Designing a minibinder against a pentapeptide repeat protein

The target is a pentapeptide repeat-containing protein from Nostocales, possibly a single domain of it: MDAEELCRRYAAGERDFHGVDLSGVNLEEVCLEEINLEGADLKGTLFFRCNLRGAIFRNANLEGADLSMTLLNETDFRGANLTSCRTLECSMIRANFQDARDNGMIWDGYTYNTVLPDGRVVSDPDPERDRQIAEGYEF

The starting design is a helical minibinder of 70 residues: MKLLDASKISIDEFTKRALRIFNYLEVNKPSEEKTKKIVELVRKSFEKFPEEERKKHKKFLDSQFDRYLK

Backbone model:
Amino acid sequence: MDAEELCRRYAAGERDFHGVDLSGVNLEEVCLEEINLEGADLKGTLFFRCNLRGAIFRNANLEGADLSMTLLNETDFRGANLTSCRTLECSMIRANFQDARDNGMIWDGYTYNTVLPDGRVVSDPDPERDRQIAEGYEF
Amino acid sequence: MKLLDASKISIDEFTKRALRIFNYLEVNKPSEEKTKKIVELVRKSFEKFPEEERKKHKKFLDSQFDRYLK
């Protein structure tokens, strides 16, 4: 399946794409909230600058995929292969990585109630940063 | 707002700062009124970039604007 077909079917209301082959596909800058990609082949797929809130990647192969600058809030990565995956500047609020494989993964996302591969729940709120943001936007 | 001044930062840096603002909103959950004011300021600041530069991040940022302003 290519990017144009996926986006067309998603826009038509489809959400279940479990087991699909999208390896090496460029999906940059798409919004695929709550898409079901369970068991999908996503090796080397480009999800750069995507909105994937609530997407399901259970047992998907994301080896070498690039998720940088992507919204991963409430995603389900349980059992996924994230070997060598990039998550530079992602948002991972409430994402679940339980039992994911993360060898060589670049972990550089914002975490809040994020479940790590070993099951630990981590939050990295920065109260000083949050205060600086709030002060910068007060009128 | 110096954090989002289009004349002083790149579109890439703007989008990084916008993402930090969206994370703040999701974690701290200010009132709907305050949230919409903050997001509207981000959207207006984004619109100050040249159209050619805005294309790079438009789909991503529009999805966030739609989420908070609807």

Nothing here is measured in a lab; every structure is modelled, and each effect is judged from a computed assessment of the interface.

The binder meets the target mainly through its first and third helices. On the first, Thr15 rests on the target's Met69, and Lys16 forms a salt bridge with the target's Glu89. Binder Asn23 hydrogen-bonds to target Ser91, Tyr24 lies against target Asp130 and Ala134, Glu26 pairs with target Arg53 and Arg94, and Val27 sits on target Tyr110 and Tyr112. The third helix brings Lys56, His57, Phe60, Ser63 and Arg67 alongside the target loop running from Arg49 to Arg53. Each new design is made from the best so far, the incumbent, and compared with it.

What happens when the binder's first helix takes Leu19 to Phe, Asn23 to Met and Val27 to Ile? Predicted binding is much weaker, and the binder finds no reliable placement. Met cannot reproduce Asn23's hydrogen bond to target Ser91, and the larger Phe and Ile may crowd the interface, but the three effects cannot be separated. The starting design remains the incumbent.

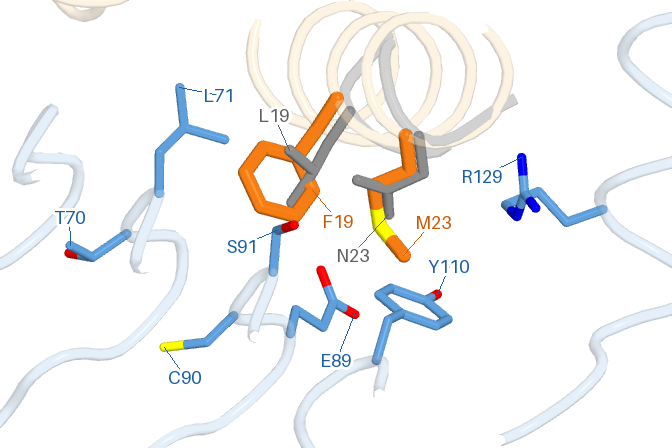
Leu19 to Phe and Asn23 to Met near the target's Glu89, Cys90, Ser91 and Tyr110, with old side chains gray, new ones orange and target residues blue. In every panel, a dashed line is a polar contact in that particular model; the text follows the consensus of the predictions, so the two can differ.

What does Lys34 to Ile do in the second helix? It is predicted to improve binding, and this design becomes the incumbent. Neither side chain holds a contact with the target, so the benefit is probably indirect, perhaps through how the helices settle together. Binder Leu19 now meets target Ser91, Ile38 meets target Tyr137 and Lys56 meets target Glu29, while Tyr24 leaves target Ala134.

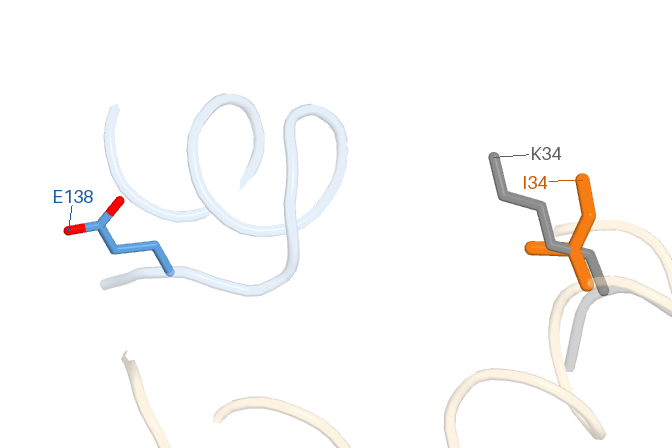
Lys34 to Ile, shown with the target's Glu138.

How does the binder fare with Glu47 to Asn and Lys48 to Glu in the second helix, plus Arg67 to Lys in the third? Together they are predicted to impair binding severely, leaving the model unsure where the binder sits, and they are dropped. Positions 47 and 48 had no lasting target contact, while Arg67 lay against target Arg53. Either a disturbed fold or the loss of that packing could be responsible.

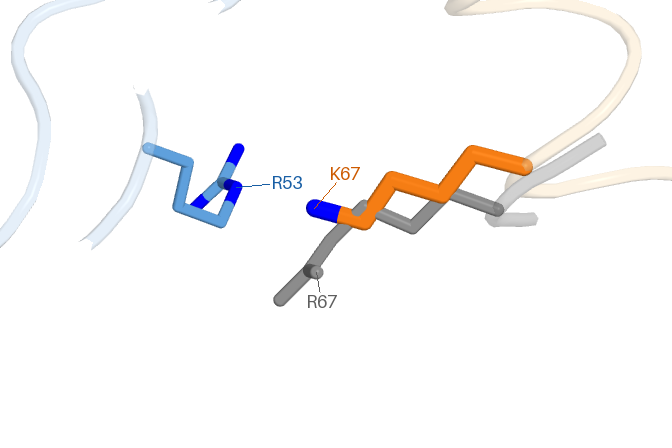
Arg67 to Lys beside the target's Arg53.

What about Ile21 to Met in the first helix, together with Arg67 to His? Predicted binding is weaker, so the incumbent stands. His67 still touches target Arg53 without placing a full positive charge beside it, which might seem helpful. However, binder position 21 shifts from target Ile133 to Tyr137, binder Glu26 loses its hydrogen bond to target Asn73, and binder Lys29 approaches the similarly charged target Arg94. Neither change can be blamed individually.

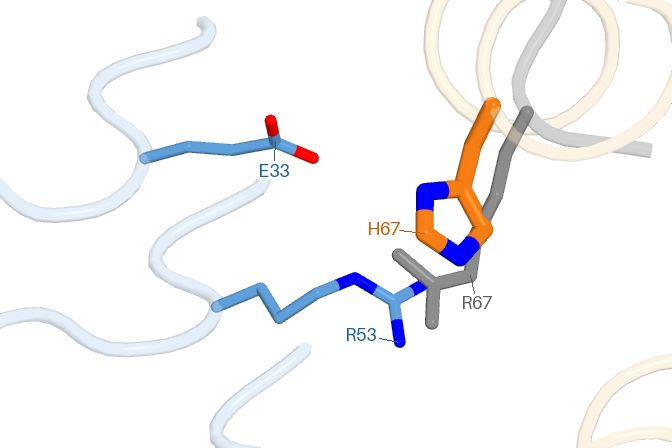
Arg67 to His with the target's Glu33 and Arg53.

What is the effect of Val27 to Ser alone? Predicted binding becomes far weaker, with no dependable bound arrangement, and Val stays. In the incumbent it rests on the ring of target Tyr112. Small, polar Ser probably offers too little nonpolar surface to cover that aromatic patch.

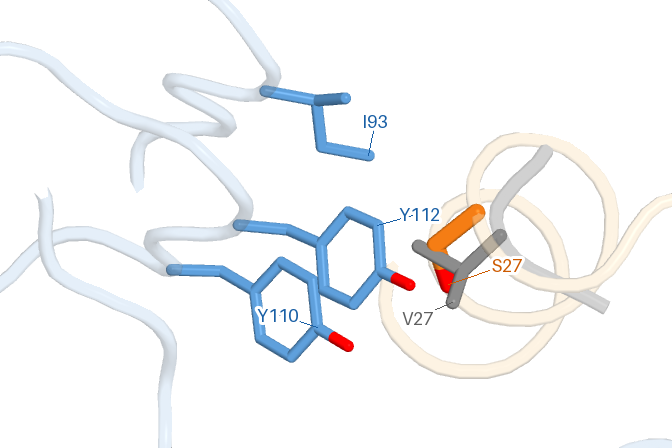
Val27 to Ser near the target's Ile93, Tyr110 and Tyr112.

And Lys16 to His, earlier in the same helix? This is predicted to impair binding greatly and is not kept. His still touches target Glu89, but binder Thr15 parts from target Met69, Leu19 from target Ser91, and Lys56 from target Glu29. A long, positive Lys plausibly suits this acidic neighbor better than a short, mostly neutral ring.

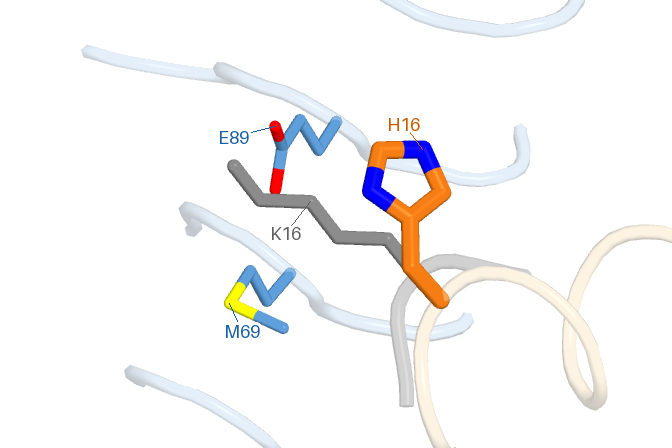
Lys16 to His beside the target's Met69 and Glu89.

Where does Val27 to Pro lead? Predicted binding is very much weaker, and the complex cannot be modelled with confidence. Pro is nonpolar, but it lacks the backbone NH that a helix uses for hydrogen bonding. It may distort the turn that presents this position to target Tyr112. Val is retained.

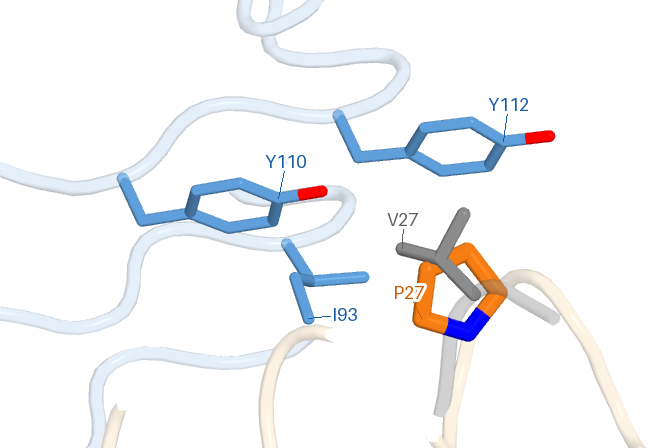
Val27 to Pro among the target's Ile93, Tyr110 and Tyr112.

What follows from combining Arg20 to Lys, Val27 to Ile and Ile34 to Met? The set is predicted to impair binding heavily and is discarded. Binder Arg20 lay against target Arg129, whereas Lys only grazes target Ile133. Met34 makes no steady contact, but it displaces the Ile that helped earlier. Ile27 actually extends its packing beyond target Tyr112 to Ile93 and Tyr110, so broader contact at one position does not guarantee a better design.

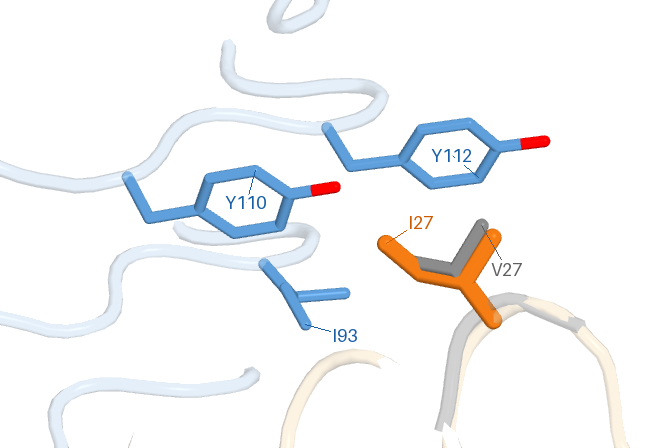
Val27 to Ile against the target's Ile93, Tyr110 and Tyr112.

How does Leu19 to Asn turn out? It gives weaker predicted binding, and Leu stays. Leu rested on target Ser91, while the polar Asn finds no steady partner. Binder Thr15 also loses target Met69, and Glu26 loses its hydrogen bond to target Asn73, suggesting that a nonpolar side chain here helps seat the first helix.

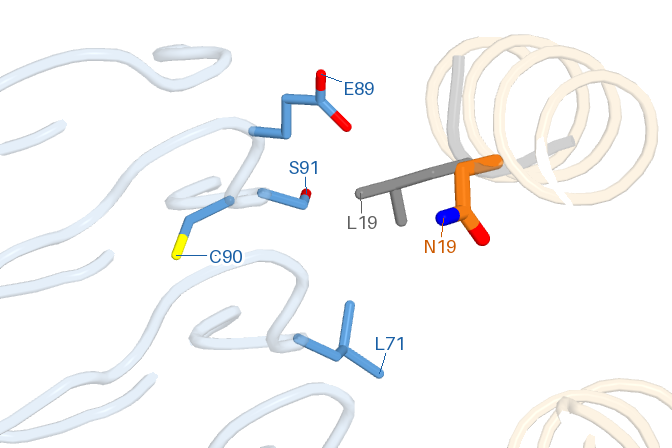
Leu19 to Asn near the target's Leu71, Glu89, Cys90 and Ser91.

What comes of Ile38 to Lys in the second helix? Predicted binding is essentially unchanged, and the incumbent keeps its place. Ile touched target Tyr137; Lys instead lies on target Ile133 and hydrogen-bonds to its backbone. One interaction appears to compensate for the other.

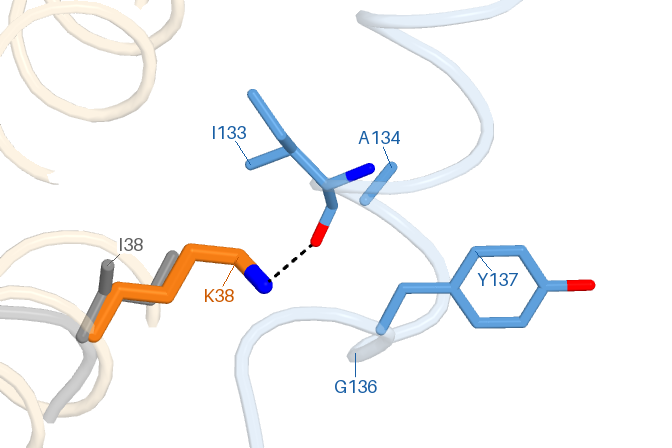
Ile38 to Lys with the target's Ile133, Ala134, Gly136 and Tyr137.

What if the binder takes Arg17 to Glu in the first helix and Lys29 to Glu in the following loop? Predicted binding is stronger, making this the new incumbent. Arg17 had no steady partner, but Glu17 forms a salt bridge with target Arg129. Binder Asp12 also pairs with target Arg49, and Val27 regains target Tyr110. Binder Glu29 makes no lasting contact, though its charge may suit the arginines on this face. The Glu17 bridge is an attractive explanation, but the changes arrive together.

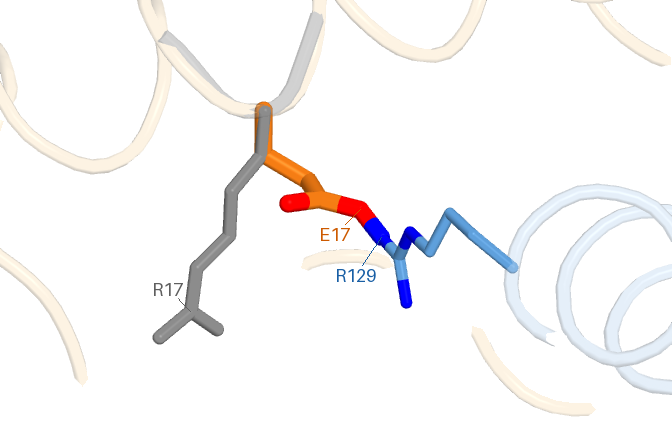
Arg17 to Glu beside the target's Arg129.

How does Leu41 to Ile, in the second helix, compare? Predicted binding stays about level, and the change is not adopted. Leu touched target Tyr137 and Ile does not, which suggests that this contact contributes little.

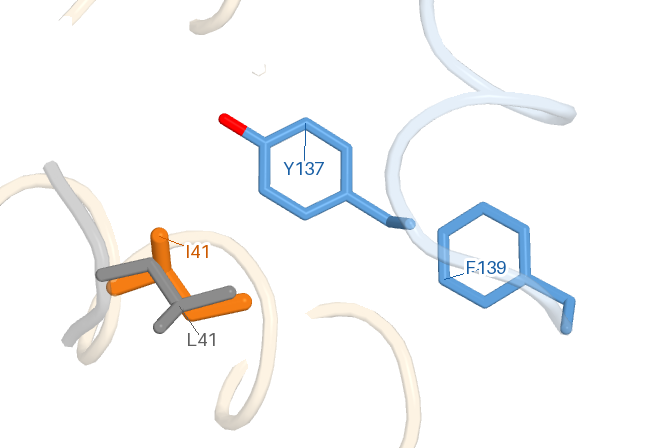
Leu41 to Ile near the target's Tyr137 and Phe139.

What happens when Leu41 to Ile is joined by Leu19 to Met and Phe60 to Leu? The trio is predicted to improve binding, and all three pass into the new incumbent. By this stage Leu19 only skims the target, whereas the longer, flexible Met reaches target Met69, which binder Lys16 releases. In the third helix, Leu60 keeps Phe's contact with target Arg49 and exchanges Cys50 for Asn51. Since Ile41 was neutral alone, the gain probably comes from Met19, Leu60 or both.

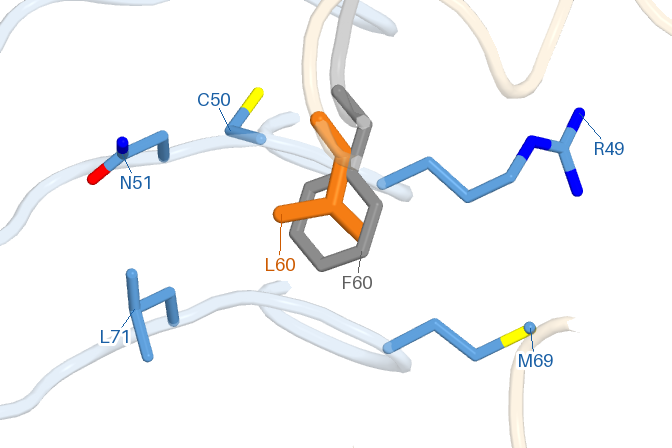
Phe60 to Leu near the target's Arg49, Cys50, Asn51, Met69 and Leu71.

What does Glu17 to Trp bring? Weaker predicted binding, so Glu stays. Trp packs against target Tyr137 and Phe139 but gives up the salt bridge to target Arg129. Binder Met19 also leaves target Met69, and Asn28 loses a hydrogen bond to target Asp130. Charge pairing seems more valuable here than aromatic bulk.

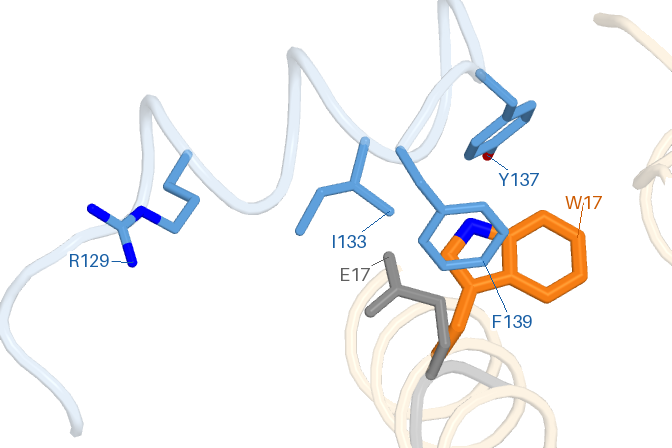
Glu17 to Trp with the target's Arg129, Ile133, Tyr137 and Phe139.

How do Glu17 to Ile, Asn23 to Ser and Lys56 to Ser work together? They are predicted to impair binding, and none is kept. Ile17 cannot pair with target Arg129. Ser23 preserves the hydrogen bond to target Ser91 but no longer reaches target Ile93. Ser56 keeps a backbone hydrogen bond to target Arg49 but loses target Glu29. Each change sheds an interaction, so the cost may be shared.

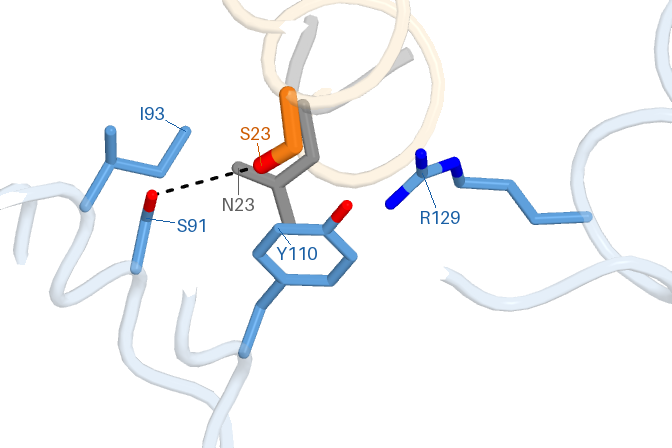
Asn23 to Ser near the target's Ser91, Ile93, Tyr110 and Arg129.

What results from His57 to Tyr and Leu60 to Phe in the third helix? Predicted binding is weaker, and the incumbent holds. Tyr57 stays on target Arg49 and adds Met69, while Phe60 moves from target Arg49 and Asn51 to Cys50 and Leu71. Binder Met19 loses target Met69, and both Lys56 and Lys59 lose target Glu29. The bigger rings may displace useful neighboring contacts.

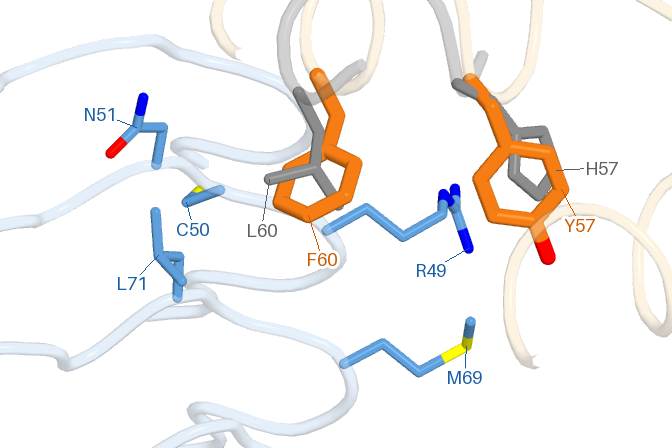
Leu60 to Phe and His57 to Tyr near the target's Arg49, Cys50, Asn51, Met69 and Leu71.

The best design overall carries Arg17 to Glu, Leu19 to Met, Lys29 to Glu, Lys34 to Ile, Leu41 to Ile and Phe60 to Leu. Its interface is modelled with confidence, and its predicted binding is far stronger than the starting design's: MKLLDASKISIDEFTKEAMRIFNYLEVNEPSEEITKKIVEIVRKSFEKFPEEERKKHKKLLDSQFDRYLK

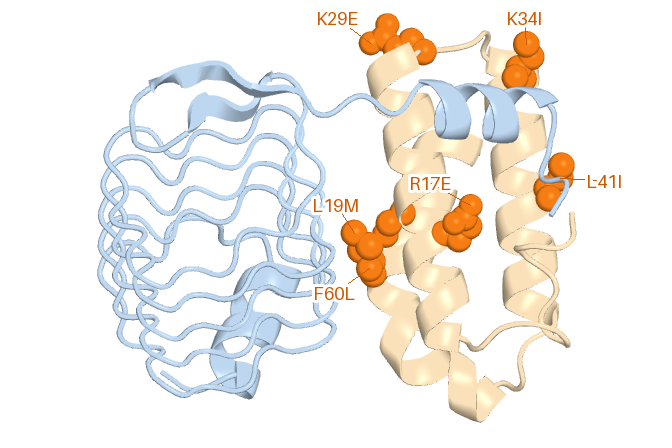
The whole final complex, with the target pale blue, the binder pale orange and side chains that differ from the start as orange spheres.

For this target, the predictions favor an interface carried chiefly by the binder's first helix. They favor Lys16 beside target Glu89, an acidic residue at 17 facing target Arg129, a nonpolar residue at 19 such as Met reaching target Met69, and Val27 on target Ile93, Tyr110 and Tyr112. Binder Asn23 bonding to target Ser91 and Glu26 pairing with target Arg53 and Arg94 persist from start to finish, although neither is tested alone. Along the target's Arg49 loop, the preferred combination is Lys56, His57 and the moderately sized Leu60. Ile34 helps without a steady target contact, while positions 38 and 41 tolerate the alternatives tried. The predictions argue against His at 16, Trp at 17, Asn at 19, Ser or Pro at 27, and the pairing of Tyr57 with Phe60.